Designing a two-helix binder for an oily, arginine-edged patch on a PEGA domain-containing protein

Greasy protein surfaces pose an awkward problem for a binder. They reward apolar side chains that cover them, but they are uneven, so a side chain can be too small to fill a gap or too bulky to enter it. The site considered here, on a PEGA domain-containing protein from Paenibacillus, is of this kind. Isoleucines, phenylalanines, a tryptophan and a tyrosine make up much of it, while arginine and lysine bring positive charge to one edge. A binder has to satisfy both characters at once. All structures and binding effects described below were computed, not measured.

Target sequence: MNSQSLLELKRLSQFVNKLRDFKIIINDSEVGIIKDGNIKEIRLEPGEYEIYLKIDWCRSNKYRFTISENEKIKLECGSPLTGSRIIIPFLIFFYISIGKNRYLYIKKNND

Starting binder sequence: NEDEEEDKEIIALIKLIIDHIIALILMLKKNGGGKNTKKIIRTIIFHVIILLIIVSKFIYRKRKRKQQ

Here is the predicted structure of the unmutated complex.
């Protein structure tokens, strides 16, 4: 049986963290990195997975998904600290401390 | 060792603050002369001051450890 199961991860181009790579963690294993504004395609066997992004001691929410044979799942990642939020004093310090596990985000990409 | 791990954590903190300052500078360059220009400049100055304090404390602590 020939099946192609594909995870497409899109990282939005943003001013915040533009020069930094996000580590891609799937089922607690680092599988690669994704640069600002890039799309990364990851081939997966059918099954259940958990994905999150990491930078230094900070990470995204953990996103769980099931992928079937010949299914393409599209996800988006980036930083919630963007737009007008970047101007707010002290907000960065909240995100790298209390909010460190939400410093980045990953969600379903609904084009 | 413990001192080396502490230094790595402080350096990572410095990197994240620098990343934020860079983001603000890029925003200022793209949106210079806009309605938020004064707010962006003020926020850059604020974070640069904080960065200088953290770097100064880091250097001071490293020098104190070498004297001991």
């Amino acid at each position: 049986m020939n099946s192609q199961s594909l995870l497409e991860l899109k990282r939005l181009s943003q001013f915040v963290n533009k020069l930094r790579d996000f580590k891609i963690i799937i089922n607690d294993s680092e599988v690669g990195i994704i640069k600002d504004g890039n799309i990364k395609e990851i081939r997966l066997e059918p099954g259940e997975y958990e994905i999150y992004l990491k930078i230094d001691w900070c990470r995204s929410n953990k996103y769980r998904f099931t992928i079937s044979e010949n299914e393409k799942i599209k996800l988006e990642c980036g930083s919630p600290l963007t737009g007008s939020r970047i101007i707010i004093p002290f907000l960065i310090f909240f995100y790298i401390s209390i909010g460190k596990n939400r410093y980045l985000y990953i969600k379903k990409n609904n084009d | 060792n413990e001192d080396e791990e502490e230094d790595k954590e402080i350096i990572a903190l410095i990197k994240l603050i620098i990343d934020h300052i860079i983001a603000l500078i890029l925003m200022l360059k793209k949106n210079g002369g806009g309605k938020n220009t004064k707010k962006i400049i003020r926020t850059i100055i604020f974070h640069v001051i904080i960065l200088l304090i953290i770097v100064s404390k880091f250097i001071y602590r490293k020098r104190k450890r070498k004297q001991q």

The starting binder was a minibinder of 68 residues, with two helices at the interface joined by a loop. Its first helix did most of the touching. Near the start of that helix, the binder's Ala12, Leu13 and Leu16 lay by the target's Trp57; further along, the binder's Ala23, Leu26 and Met27 met the target's Phe15. The second helix covered the target's Ile87, Pro89, Phe90 and Phe93. Each variant below changed one binder residue and was compared with the parent sequence, meaning the best design up to that point.

The first variant put asparagine in place of Lys15, a first-helix residue that only grazed the target's Arg20, a neighbor of like charge. Predicted affinity was essentially unchanged, and the parent sequence stayed as it was. Asn15 also made only marginal contact with Arg20. Removing a positive charge beside the target's arginine therefore brought no visible benefit, and the contacts suggest no further reason.

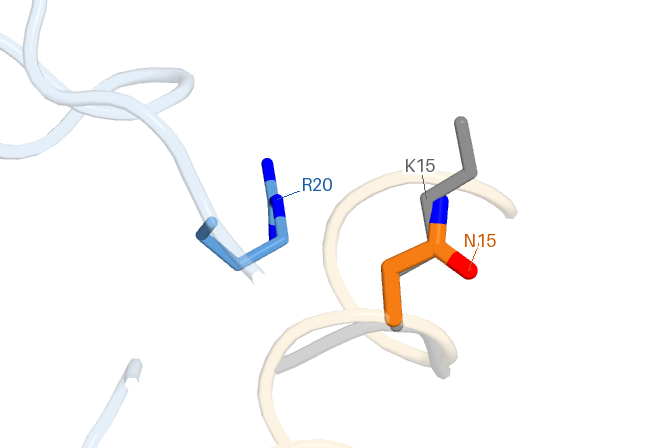
Close-up of asparagine in place of the binder's Lys15, with the old side chain in gray, the new one in orange and the target's Arg20 in blue. These views use one predicted model apiece and draw its polar contacts as dashes; some don't hold up in repeat predictions, and the text doesn't count them.

Next came alanine in place of Leu16, which had rested against the target's Trp57, Ile96 and Tyr103. Predicted affinity decreased, and the mutation was dropped. The model gave no dependable placement for the new side chain, so its contacts can't be read. A likely reason is size: alanine has too little apolar surface to replace what leucine covered.

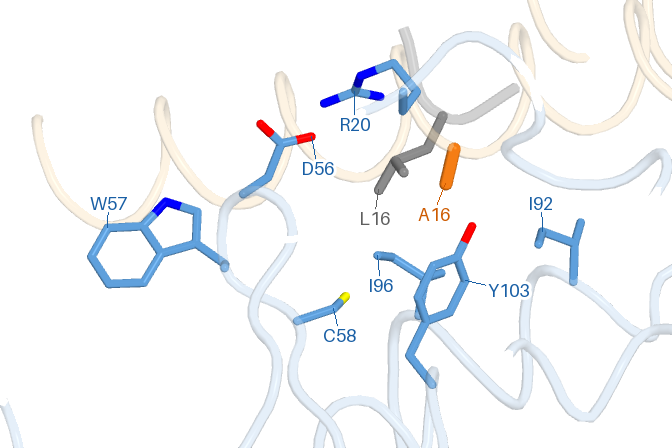
Close-up of alanine in place of the binder's Leu16, near the target's Arg20, Asp56, Trp57, Cys58, Ile92, Ile96 and Tyr103.

The same leucine, with the same three target neighbors, was then exchanged for a much larger residue: tryptophan in place of Leu16. This time predicted affinity decreased sharply, and Leu16 was retained. The interface was again modelled too uncertainly to list new contacts. Tryptophan is apolar enough for these surroundings, so its bulk is the more probable difficulty.

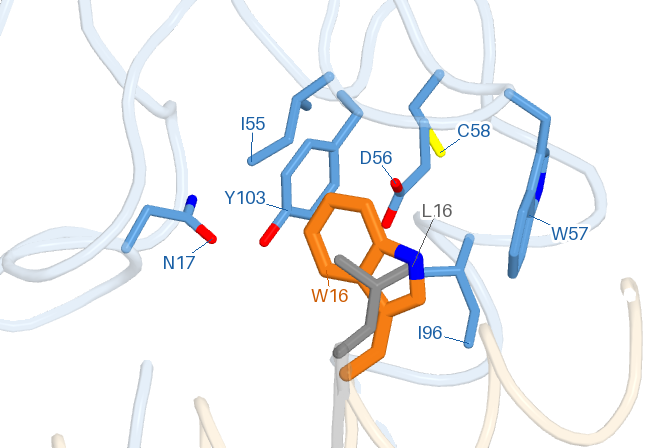
Close-up of tryptophan in place of the binder's Leu16, near the target's Asn17, Ile55, Asp56, Trp57, Cys58, Ile96 and Tyr103.

Attention moved to the charged edge with tyrosine in place of Asp19. The aspartate formed a salt bridge with the target's Arg20, the classic pairing of opposite charges. Even so, predicted affinity increased when it was replaced, and Tyr19 joined the parent sequence. Tyr19 lay against the target's Leu19 as well as Arg20. Nearby, the binder's Leu16 gained the target's Ile92 but lost Tyr103, and the binder's His20 lost a hydrogen bond to the backbone of the target's Ile86. The larger side chain's longer reach may have outweighed the lost charge pair.

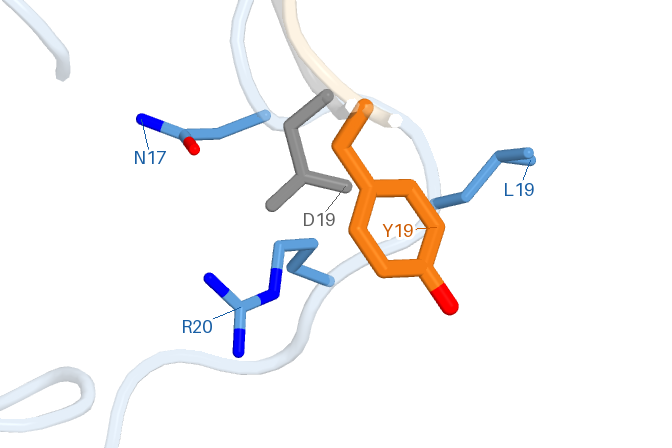
Close-up of tyrosine in place of the binder's Asp19, near the target's Asn17, Leu19 and Arg20.

On the second helix, histidine was placed where Phe46 had covered the target's Pro89 and Phe90. Predicted affinity fell by a large margin, so the parent sequence kept its phenylalanine. No trustworthy position emerged for His46. Both target neighbors are apolar, and histidine's greater polarity probably suited them poorly.

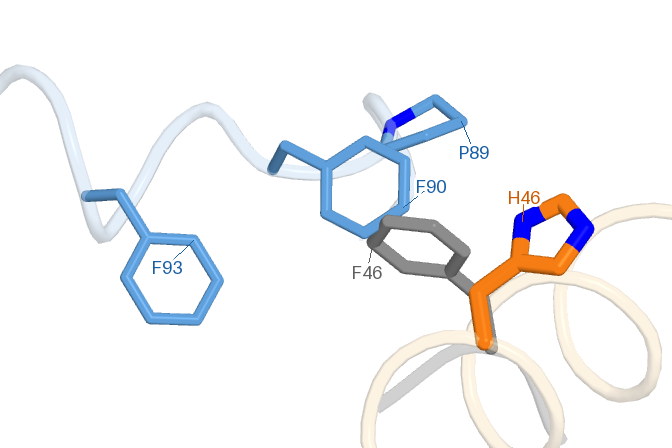
Close-up of histidine in place of the binder's Phe46, near the target's Pro89, Phe90 and Phe93.

Another variant carried lysine in place of Leu24, a first-helix residue in contact with the target's Ile86. Here too there was a large decrease in predicted affinity, and the mutation went no further. The new side chain could not be located with confidence. Placing a positive charge against an isoleucine, where leucine had offered a matching oily surface, is the simplest explanation.

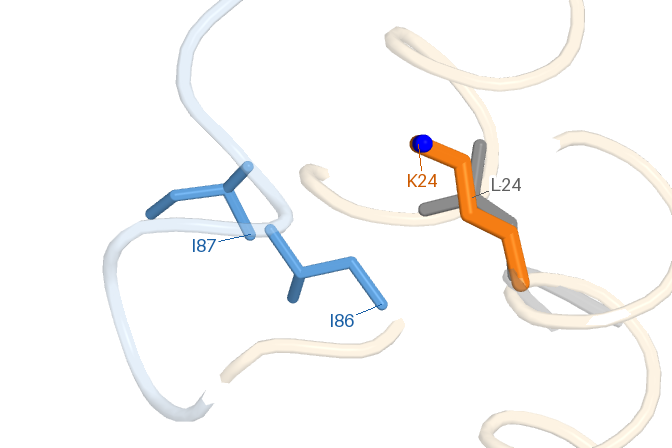
Close-up of lysine in place of the binder's Leu24, near the target's Ile86 and Ile87.

The run then returned to position 19, with valine in place of Tyr19, which touched the target's Leu19 and Arg20. Predicted affinity dropped steeply, and Tyr19 stayed. Contacts for Val19 could not be assigned reliably. Valine is apolar but short, so it may not have reached the surface that tyrosine covered.

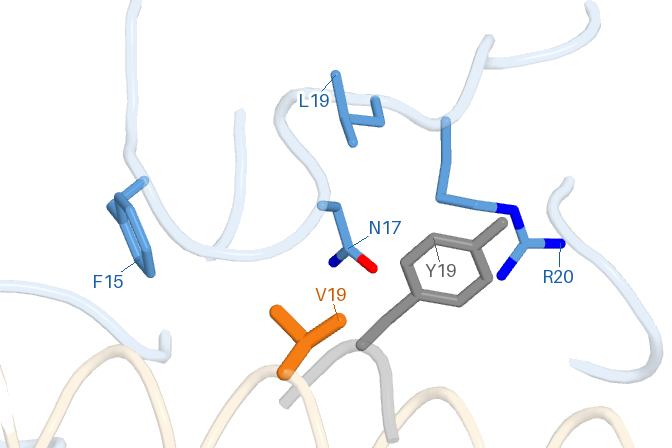
Close-up of valine in place of the binder's Tyr19, near the target's Phe15, Asn17, Leu19 and Arg20.

Position 16 was tested again, now alongside Tyr19, with phenylalanine in place of Leu16. In this parent sequence, the leucine met the target's Trp57, Ile92 and Ile96. Predicted affinity increased greatly, and Phe16 was carried forward. It touched the target's Ile55, Asp56, Trp57, Cys58, Ile96 and Tyr103, a wider set than leucine had reached. Elsewhere, the binder's Ala12 gained the target's Asp56 and Ile22 gained Leu19, while the binder's Leu13 lost Trp57 and Lys39 lost Ile87. A flat aromatic ring, larger than leucine but smaller than tryptophan's double ring, seems to have matched this mostly apolar pocket.

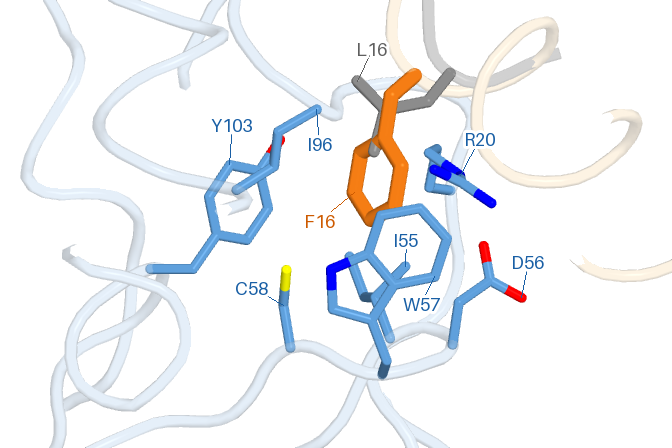
Close-up of phenylalanine in place of the binder's Leu16, near the target's Arg20, Ile55, Asp56, Trp57, Cys58, Ile96 and Tyr103.

One variant then placed arginine where Leu13 had made light contact with the target's Trp57, Phe93 and Ile96. Predicted affinity decreased strongly, and leucine was kept. The model did show Arg13 lying against Trp57, so this was not a simple loss of contact. The cost of bringing a charge into such oily surroundings probably exceeded anything gained from the tryptophan.

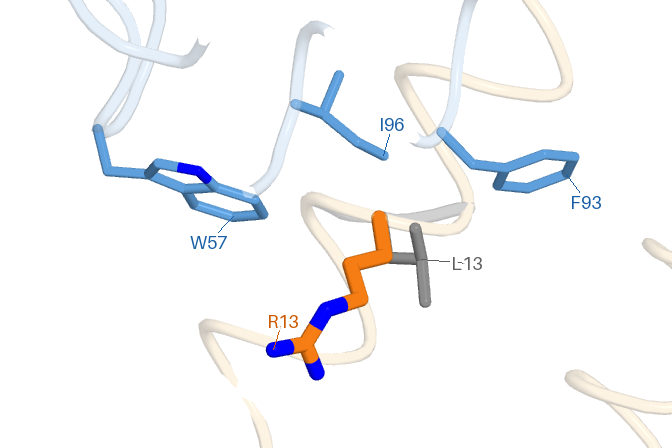
Close-up of arginine in place of the binder's Leu13, near the target's Trp57, Phe93 and Ile96.

Glutamine in place of Tyr19 offered a third replacement at the charged edge, where the tyrosine still met the target's Leu19 and Arg20. Predicted affinity held level, and the parent sequence did not change. Gln19 kept contact with Arg20 and exchanged Leu19 for the target's Asn17, while the binder's Ile22 also lost its contact with Leu19. Glutamine is long enough to reach this edge, and its polarity suits Asn17, which may have balanced the lost aromatic surface.

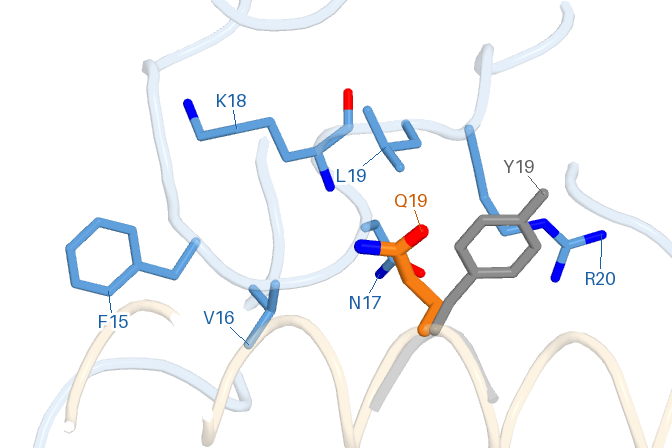
Close-up of glutamine in place of the binder's Tyr19, near the target's Phe15, Val16, Asn17, Lys18, Leu19 and Arg20.

Ala23, in the middle of the first helix, sat against the target's Phe15 and Val16. Putting glutamine there caused a severe decrease in predicted affinity, and the alanine remained. The pose was too uncertain to say what Gln23 touched. A longer side chain probably had no room where tiny alanine had let the two surfaces come close.

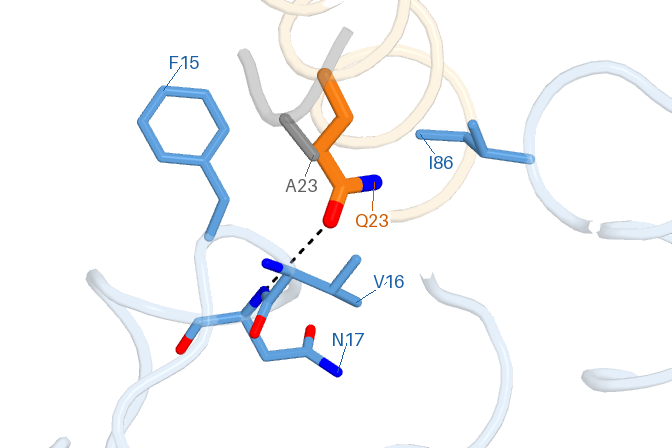
Close-up of glutamine in place of the binder's Ala23, near the target's Phe15, Val16, Asn17 and Ile86.

Lys15, still only brushing the target's Arg20, was next replaced by serine. Predicted affinity was much decreased, and the lysine stayed in place. Ser15 had no clear placement. So slight a contact does not explain so large a change, especially as asparagine had been tolerated here in the starting design.

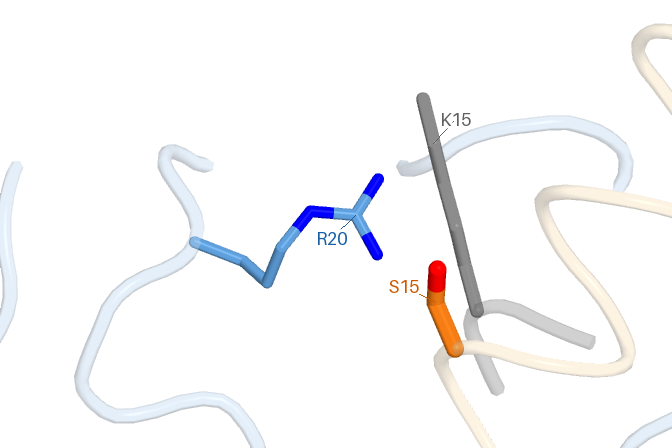
Close-up of serine in place of the binder's Lys15, near the target's Arg20.

Further along the helix, tryptophan was tried in place of Leu26, which packed against the target's Phe15 and Lys18. Predicted affinity barely moved, and Leu26 was retained. Trp26 kept both contacts and added the target's Leu19, but the binder's Ile22 lost its own contact with that same leucine. The larger side chain may simply have taken over surface that was already covered.

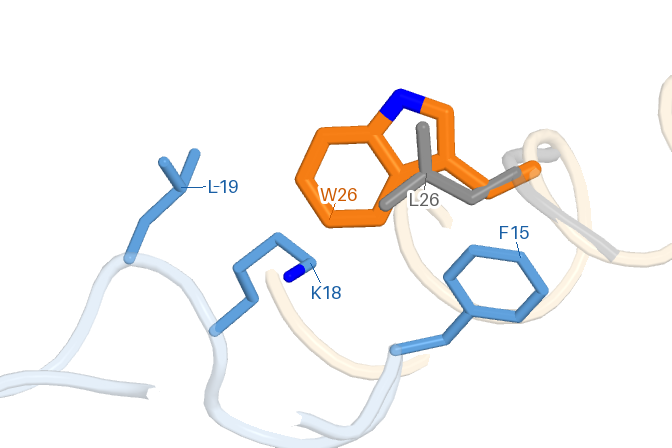
Close-up of tryptophan in place of the binder's Leu26, near the target's Phe15, Lys18 and Leu19.

Another variant had phenylalanine in place of His20. The histidine lay among the target's Leu81, Ile86 and Ile92, and its side chain formed a hydrogen bond to the backbone of Ile86. Predicted affinity decreased by a wide margin, and His20 was kept. The new contacts could not be read with any certainty. Phenylalanine suits oily neighbors but cannot form that hydrogen bond, which may be part of the reason.

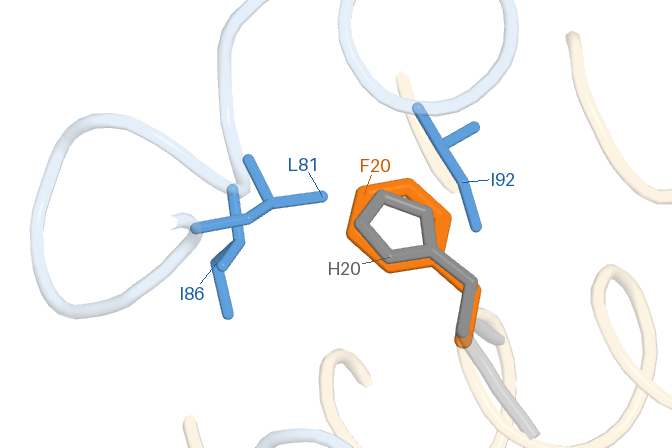
Close-up of phenylalanine in place of the binder's His20, with the variant laid onto the earlier design's pose, near the target's Leu81, Ile86 and Ile92.

Tyrosine in place of Ala23 brought an aromatic side chain to the spot facing the target's Phe15 and Val16. Predicted affinity again fell heavily, and the parent sequence kept its alanine. No reliable arrangement was found for Tyr23. Tyrosine is far larger than alanine, so crowding is the likeliest cause.

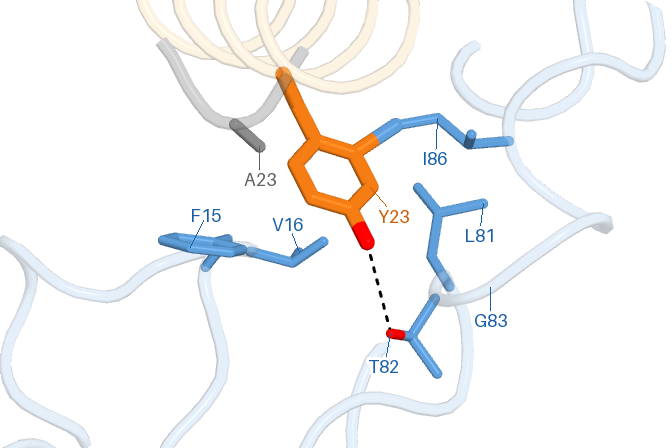
Close-up of tyrosine in place of the binder's Ala23, near the target's Phe15, Val16, Leu81, Thr82, Gly83 and Ile86.

Back on the second helix, leucine was substituted for Phe46, which in the current parent sequence touched the target's Phe90. Predicted affinity increased, and Leu46 entered the parent sequence. It met both Pro89 and Phe90 on the target. The binder's Leu13 also gained the target's Phe93, while the binder's His47 lost it. Leucine keeps the position apolar, and its slimmer shape may have fitted better there.

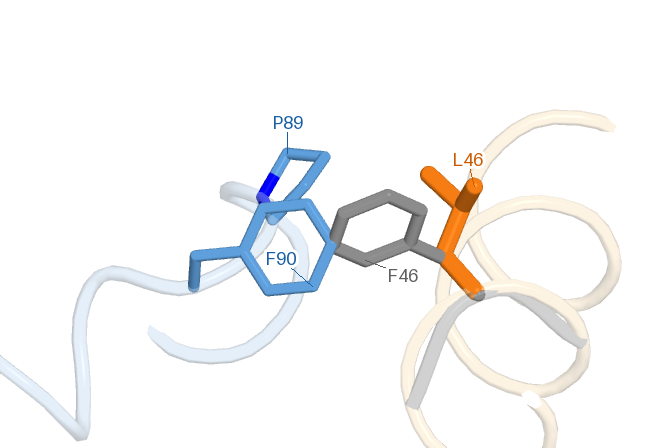
Close-up of leucine in place of the binder's Phe46, near the target's Pro89 and Phe90.

Serine in place of Thr43 was a subtle change. The threonine packed against the target's Ile87, and its side chain formed a hydrogen bond to that residue's backbone. Predicted affinity stayed about the same, and Thr43 was kept. Ser43 preserved both the packing and the hydrogen bond, and the binder's His20 gained a hydrogen bond to the backbone of the target's Ile86. Both residues carry a hydroxyl group, which probably explains why the swap mattered so little.

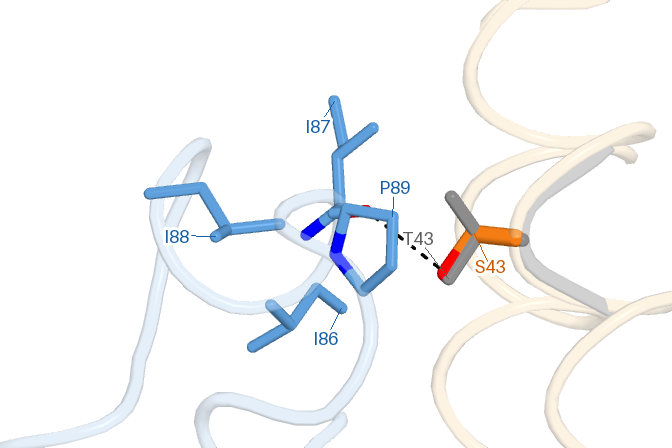
Close-up of serine in place of the binder's Thr43, near the target's Ile86, Ile87, Ile88 and Pro89.

The best design overall was therefore the parent sequence carrying Tyr19, Phe16 and Leu46. Its predicted affinity was far higher than that of the starting design, and its interface was modelled with confidence.

Final binder sequence: NEDEEEDKEIIALIKFIIYHIIALILMLKKNGGGKNTKKIIRTIILHVIILLIIVSKFIYRKRKRKQQ

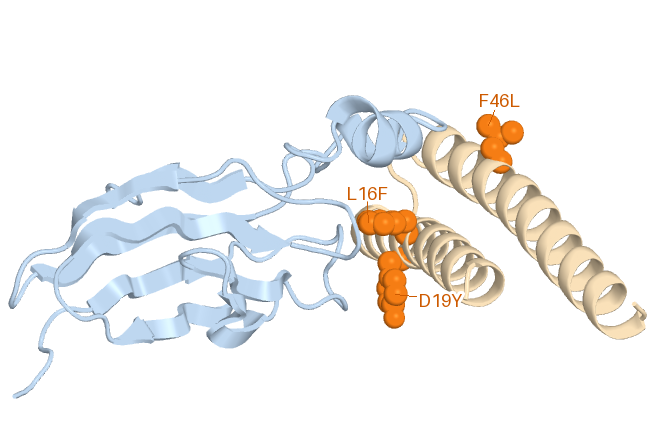
The whole final complex, with the target in pale blue, the binder in pale orange and the side chains that differ from the starting design as orange spheres.

What does this target want from a binder? The predictions favor an apolar first helix with carefully sized side chains. Position 16 mattered most clearly: phenylalanine suited the pocket around the target's Trp57, Ile96 and Tyr103 better than leucine did, whereas alanine and tryptophan both fell short of leucine when tested beside the original Asp19. Leucine is favored at positions 13 and 24, where arginine and lysine, respectively, were costly. Position 23 calls for something small, since both glutamine and tyrosine were heavily penalized against the target's Phe15 and Val16.

At the charged edge, reach appears to count for more than a salt bridge. Tyrosine or glutamine at position 19 could extend along the target near Arg20; valine did badly there, and aspartate ranked below tyrosine. Histidine is favored at position 20, where it combines apolar contact with the capacity to hydrogen bond. Position 26 accepts either leucine or tryptophan. Position 15 remains a puzzle: serine was harmful and asparagine was not, though they were tested in different parent sequences.

On the second helix, position 46 needs an apolar side chain against the target's Pro89 and Phe90, with leucine preferred to phenylalanine and histidine best avoided. Position 43 favors a small hydroxyl-bearing residue, either threonine or serine, that can bond to the backbone of the target's Ile87. Above all, the predictions advise against placing charge on the oily center of this site, or bulk where the helix and target run close together.